The target is a bacterial dehydratase.

Target sequence: MCKPGRKGKKVKSFSSPDELLSERGSHLGYSRWIEIDQNRIDLFAEATGDSQWIHVDPQKASEGPFGMTIAHGYLTLSLTNHLLPEIFHVEGISMGINYGTDRVRFPSPVTVGSSVRLGAELLDVTEIEGGVQTVIRLTVEIEGGERPACVVDSLSRFIW

Starting binder sequence: SEAYEKDKAGLEFIVRRLREEGDKVKEAIVKKRLKEFIKNAPKMTDDQLWEAMWESFQLAFLR

In silico complex, binder last:
Amino acid sequence: MCKPGRKGKKVKSFSSPDELLSERGSHLGYSRWIEIDQNRIDLFAEATGDSQWIHVDPQKASEGPFGMTIAHGYLTLSLTNHLLPEIFHVEGISMGINYGTDRVRFPSPVTVGSSVRLGAELLDVTEIEGGVQTVIRLTVEIEGGERPACVVDSLSRFIW
Amino acid sequence: SEAYEKDKAGLEFIVRRLREEGDKVKEAIVKKRLKEFIKNAPKMTDDQLWEAMWESFQLAFLR
């Protein structure tokens, strides 16, 4: 039973290659919104070694065009794997492989304290040995923003 | 326009910060971009104005 507080989201479930093939071209839905706070940005900076002032120095960032720190573009890209399970599952597989990405763009920064969500569009599905390969356009949207934080064409393989 | 003034101010900030950091090569590049921005702005959409400023910020400071 769907709870009233959910934003109409329904996690899609695929249980066969044919189900994925039949959904080629469809939009799979959205994740919930999550807030990106300074602690998360600082942890990502430490993990990657990217401590550029715009990410980790609120005082210097406050002098800039955004008035505060911003998340790394790669942080927004990295969150896609965290959020994608809220949009769809592939059942019964022996392996799900993050095969890579094609084009990645970061059209707009995410200021600290902003919320983002993931949208997913199943652009293509092709048969491969033992399963399928998908091309999913992932869009990281910013709440209240006109431009996305990240747009990426993600390649996944699902093997049964 | 509001978009023009905001994005112009962003480009001016980028030039100023690059000068303070001593990055003469990037400073020269963004100065040239600022001159072209001012010249072309009457023919640019708000998205194009944003993209011009944001691309210069990425070039200057982001990896």

All structures and binding outcomes described here are computational predictions, not measurements.

If we introduce E21→D/R63→L into the starting binder, the first incumbent, we see far looser predicted binding. E21, in helix 1, grazes target W53, and the C-terminal R63 grazes target G49, D50 and Y74; neither new residue keeps a steady contact. Binder R17 also loses its salt bridge to target E63 and lies near the like-charged target K60, which may explain part of the cost.

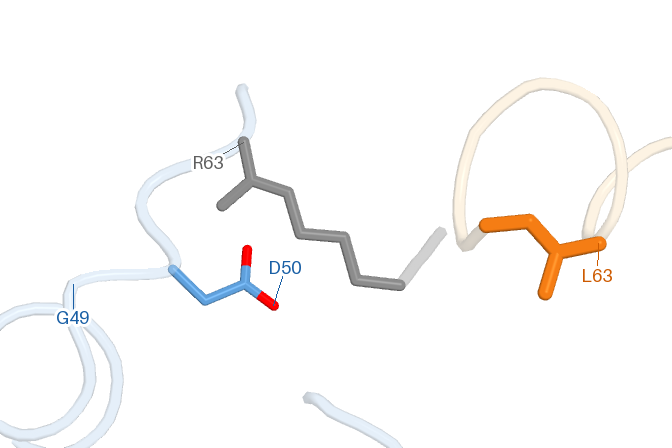
R63→L near target G49 and D50, with the old side chain gray, the new one orange and target residues blue. The close-ups each come from a single predicted structure, whose polar contacts are dashed; the description keeps to bonds found in a majority of the models.

In terms of binding the target, R17→K/W50→G presumably leaves the binder on par with the incumbent, which stays. The lysine still packs against target W53 but forms no salt bridge. In helix 3, glycine gives up the tryptophan's packing on target F66, S108, P109 and R147 and its hydrogen bond to the target P107 backbone. Despite those contacts, binder W50 seems dispensable.

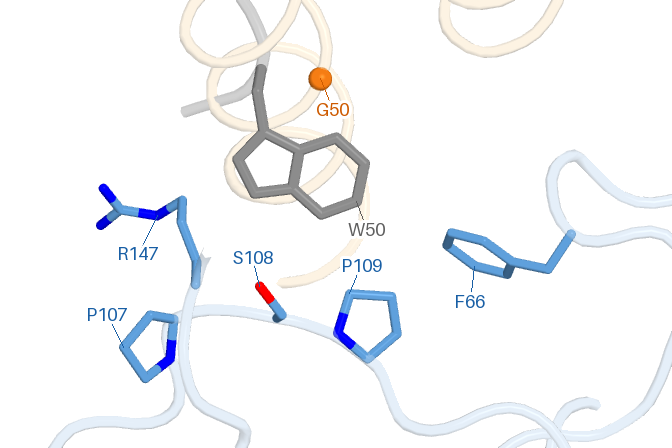
W50→G with target F66, P107, S108, P109 and R147.

The W50→Q/W54→I candidate may well bind far less tightly than the incumbent, and it has no reliable placement on the target. Binder W54, a helical turn beyond W50, normally lies against target F66 and P107 to P109 and hydrogen-bonds to the backbone at F106 and P107. Since glycine was tolerated at position 50, losing W54 is the likelier cause.

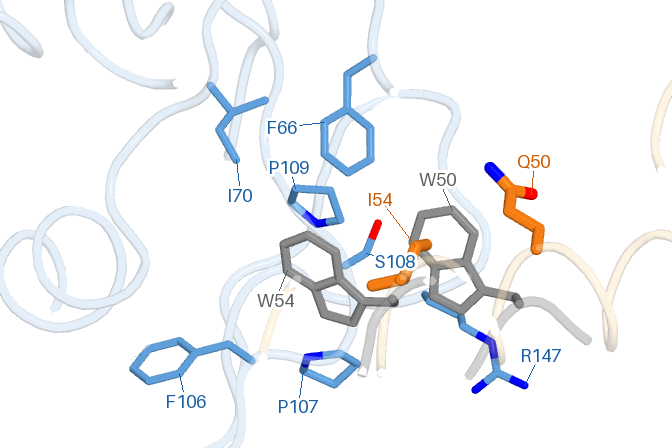
W50→Q/W54→I with target F66, I70, F106 to P109 and R147.

According to the structural model, M53→Y/W54→N sharply decreases binding. No convincing complex emerges. Both original residues pack against target F66, and a small polar asparagine probably cannot cover that hydrophobic surface, although the bulkier tyrosine may contribute too.

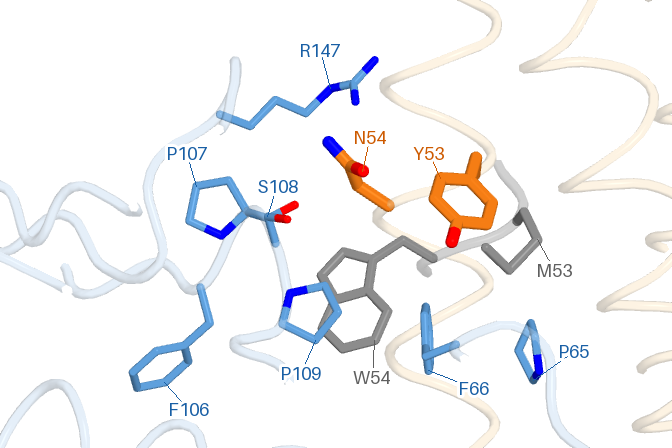
M53→Y/W54→N laid onto the earlier pose, near target P65, F66 and F106 to P109.

In the presence of W54→Y/Q58→M, modelled binding appears greatly diminished. Tyrosine preserves the packing on target F66 and P107 to P109 but loses the backbone hydrogen bonds, and binder W50 loses its own. Methionine gives up the light touch of Q58 on target F106. An aromatic ring alone may therefore be insufficient at position 54.

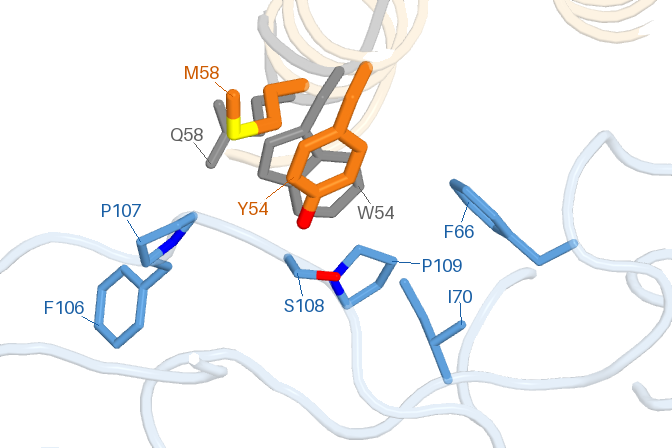
W54→Y/Q58→M with target F66, I70 and F106 to P109.

For F61→W/L62→M against the target, the prediction is favorable, and this candidate becomes the incumbent. At the end of helix 3, F61 packed on target W53 and made a backbone hydrogen bond with Q52; tryptophan loses that bond but packs on target Q52, W53 and I54. In the tail, methionine settles against target I54, which leucine only brushed, and binder F57 gains target I70. Broader hydrophobic coverage plausibly explains the gain, though the two replacements cannot be separated.

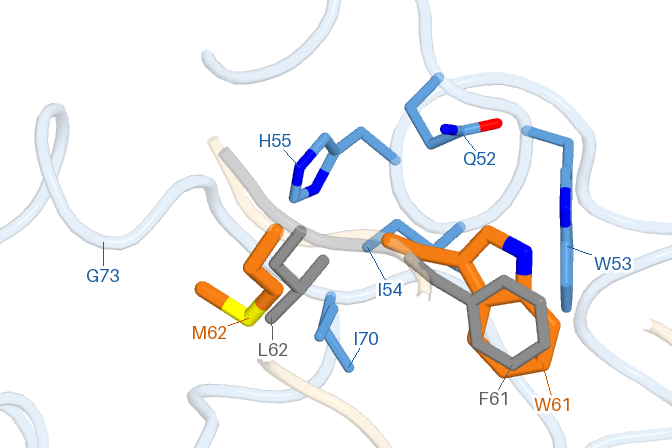
F61→W/L62→M with target Q52 to H55, I70 and G73.

Introducing E21→A/M62→D gives far looser predicted binding. The binder's position becomes uncertain. In the new incumbent, E21 hydrogen-bonds to target W53, which an alanine side chain cannot do, while aspartate would put a charge where methionine meets the nonpolar target I54.

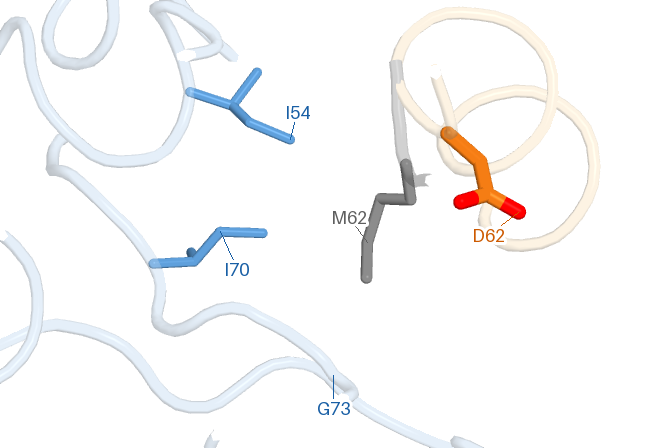
M62→D laid onto the earlier pose, near target I54, I70 and G73.

As a partner for the target, F13→R/W61→N is presumably much inferior to the incumbent. It finds no dependable binding position. F13, in helix 1, covers target W53 and E63 to P65, and binder W61 also rests on W53. Making both polar probably strips that target tryptophan of much of its hydrophobic cover.

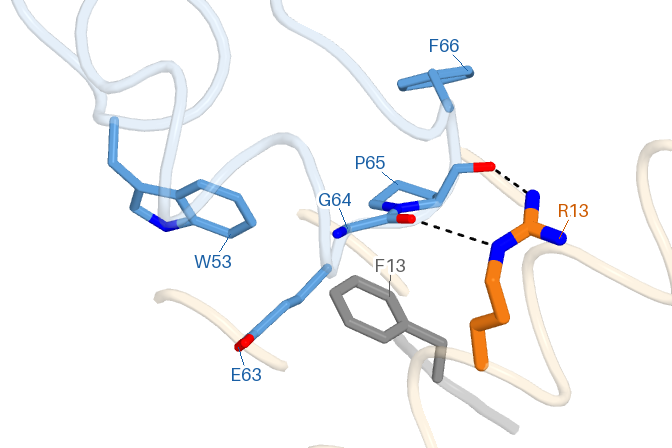
F13→R with target W53 and E63 to F66.

The F57→P/R63→E candidate is expected to bind far less tightly, with no trustworthy pose. Binder F57 sits among target I54, P65, F66 and I70; proline would remove its ring and could distort helix 3. Glutamate would also bring a like charge to target D50, against which the incumbent's R63 packs.

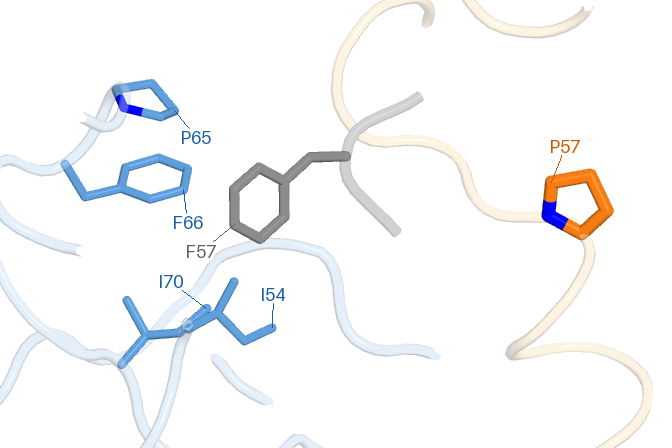
F57→P laid onto the earlier pose, near target I54, P65, F66 and I70.

In the structural model, G10→V/F57→L strongly decreases binding. The docking is again unresolved. Leucine is hydrophobic and suits a helix, but may underfill the site of F57. Valine adds a branched side chain in helix 1, where G10 only skims target P65, and could also be responsible.

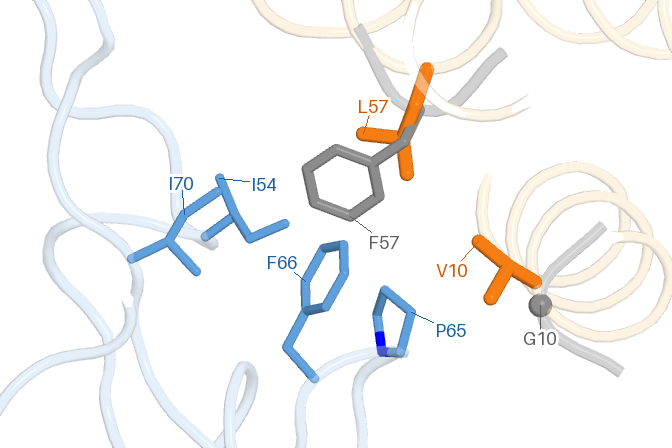
G10→V/F57→L with target I54, P65, F66 and I70.

With M53→P/W54→F, predicted binding appears greatly diminished. No credible arrangement is found. Phenylalanine lacks the indole NH that tryptophan can offer to the target backbone around F106 and P107, and proline, besides removing the methionine from target F66, probably disrupts helix 3.

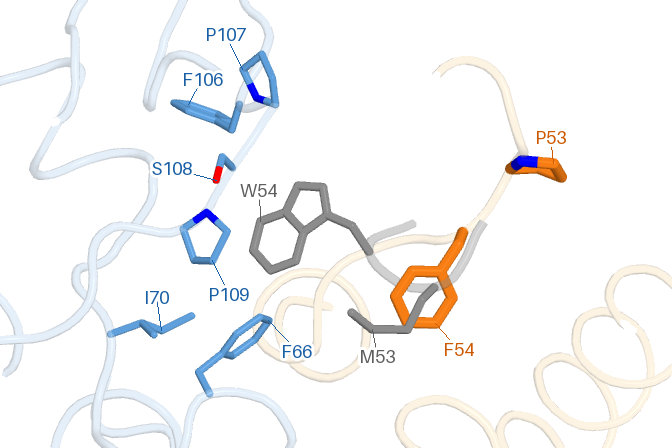
M53→P/W54→F laid onto the earlier pose, near target F66, I70 and F106 to P109.

For R17→M/R63→N, the computed effect is strongly unfavorable. Methionine packs on target W53 and K60 but cannot form the salt bridge to target E63. Residue 63 trades target D50 for a backbone-to-backbone hydrogen bond with target G73. Binder M62 gains a backbone hydrogen bond with target Q52 but leaves I54, and binder W61 no longer packs on Q52. The new bonds seem poor compensation for the lost contacts.

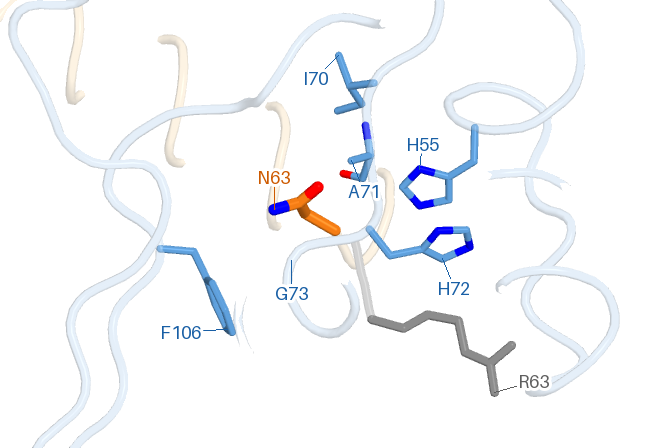
R63→N with the old binder laid onto the new pose, near target H55, I70 to G73 and F106.

If we introduce E21→H/F57→Y, we see much looser modelled binding. The binder cannot be placed with confidence. Tyrosine adds a hydroxyl in the nonpolar site formed by target I54, P65, F66 and I70, where burial may be costly, and histidine may not reproduce the hydrogen bond of E21 to target W53.

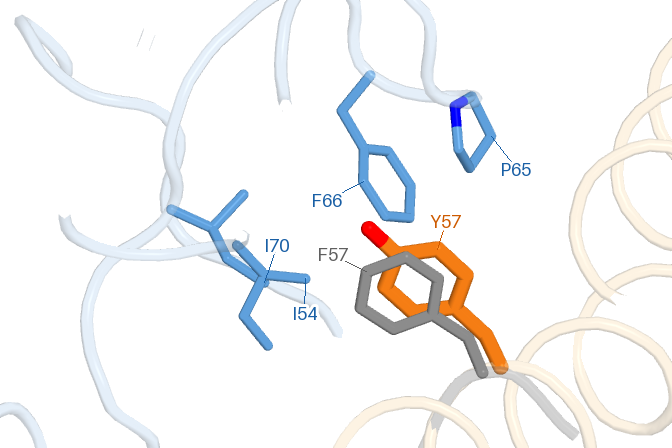
F57→Y laid onto the earlier pose, near target I54, P65, F66 and I70.

In terms of binding the target, R17→K/E21→D presumably makes the binder inferior to the incumbent. Lysine stays on target W53, but loses the salt bridge to target E63 and approaches the positive target K60. Aspartate loses the hydrogen bond to target W53. Because R17→K was tolerated in an earlier pairing, the shorter reach of aspartate is the stronger suspect.

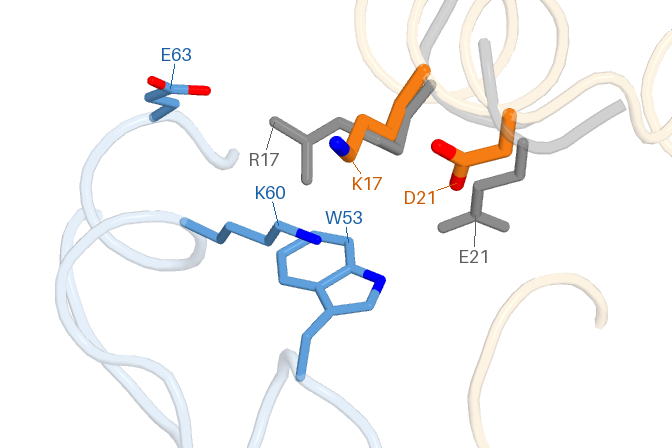
R17→K/E21→D with target W53, K60 and E63.

The M62→Y/R63→H candidate may well bind about as tightly as the incumbent, which is retained. Tyrosine extends from target I54 to H55, I70, H72, G73 and F106, and hydrogen-bonds to the target backbone at A71 and G73. Histidine only brushes target D50 and Y74, and binder W54 loses target I70. These changes may cancel, so a wider footprint need not mean a better design.

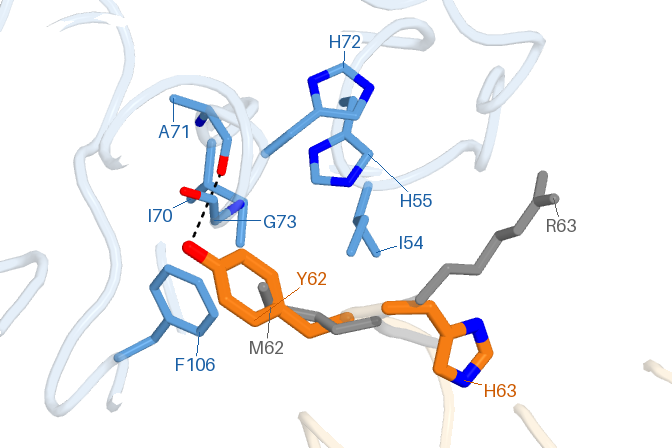
M62→Y/R63→H with target I54, H55, I70 to G73 and F106.

According to the structural model, F13→W/D46→Q decreases binding. Tryptophan keeps the contacts with target W53 and E63 to P65 and adds a hydrogen bond to the E63 backbone, while position 46, in helix 3, remains marginal to target R147. Binder R17 no longer packs on target W53, perhaps displaced by the larger ring, but the contacts do not settle the cause.

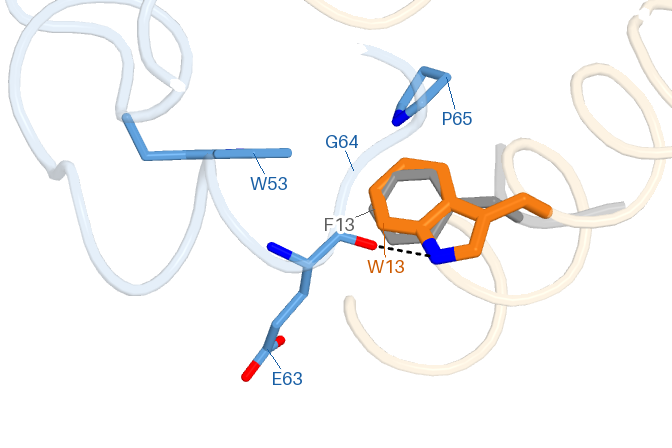
F13→W with target W53 and E63 to P65.

In the presence of R17→Q/M53→Q, computed binding appears much diminished, and no well-defined complex is obtained. One glutamine removes the charge that pairs with target E63; the other puts a polar amide where methionine lies on target F66. Lysine was once tolerated without the salt bridge, so the lost nonpolar packing may matter more.

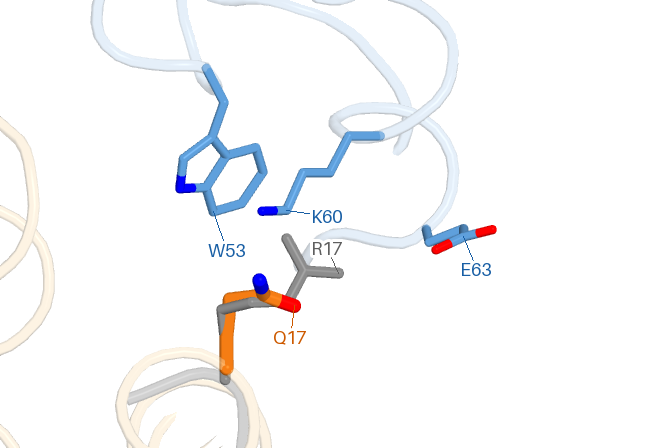
R17→Q with target W53, K60 and E63.

For E21→R/Q58→L, the prediction is strongly unfavorable. The binding mode is left uncertain. In the incumbent, E21 hydrogen-bonds to target W53 and Q58 to the target F106 backbone. Arginine cannot accept a hydrogen bond as glutamate does, and leucine has no polar side-chain group, so both links are probably lost.

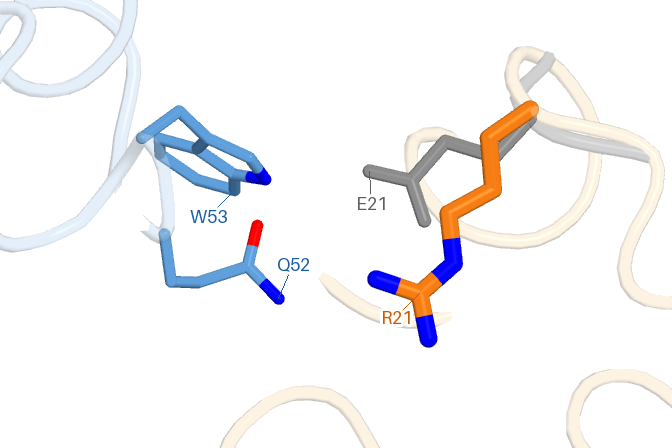
E21→R laid onto the earlier pose, near target Q52 and W53.

Introducing G10→D/W50→F gives tighter predicted binding, and this candidate becomes the incumbent. Aspartate packs on target P65, and binder K6 gains a hydrogen bond to that proline's backbone. Phenylalanine keeps target S108 and R147 but gives up F66, P109 and the hydrogen bond to P107, while binder D47 lies near the like-charged target E146. Better seating of helix 1, perhaps helped by removing a flexible glycine, may outweigh these costs, though neither replacement is tested alone.

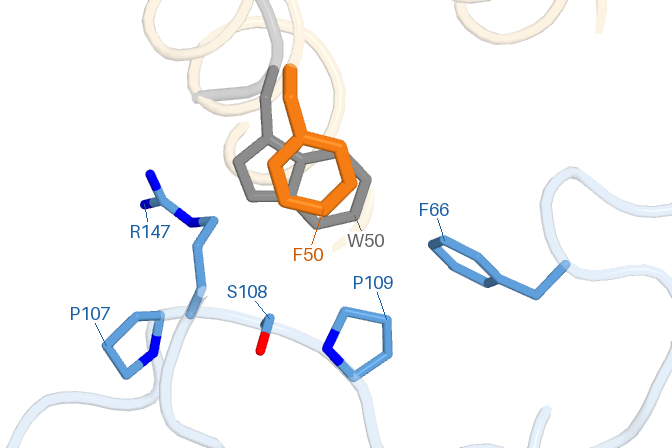
W50→F with target F66, P107, S108, P109 and R147.

The best design overall carries G10→D/W50→F/F61→W/L62→M. It has a confidently modelled interface and is predicted to bind far better than the starting binder.

Final binder sequence: SEAYEKDKADLEFIVRRLREEGDKVKEAIVKKRLKEFIKNAPKMTDDQLFEAMWESFQLAWMR

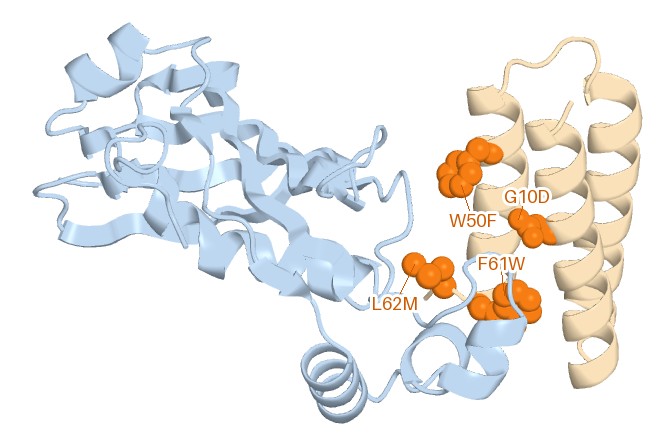
The final complex, with the target pale blue, the binder pale orange and side chains that differ from the start as orange spheres.

The predictions favor a hydrophobic face on binder helix 3, although every inference rests on paired replacements. Position 54 appears to need tryptophan, which both packs against target F66, I70 and P107 to P109 and hydrogen-bonds to the target backbone. Binder F57 suits the site among target I54, P65, F66 and I70, M53 covers target F66, and W61 with M62 extends the cover over target Q52 to I54. Positions 50 and 62 seem to allow some variety.

In helix 1, the predictions favor F13, R17 and E21 around target W53, with the arginine reaching target E63, and K6 and D10 beside target P65. Binder Q58 adds a hydrogen bond to the target F106 backbone. They disfavor prolines in helix 3, polar groups at the hydrophobic contacts, departures from W54 or F57, and the loss of glutamate at position 21.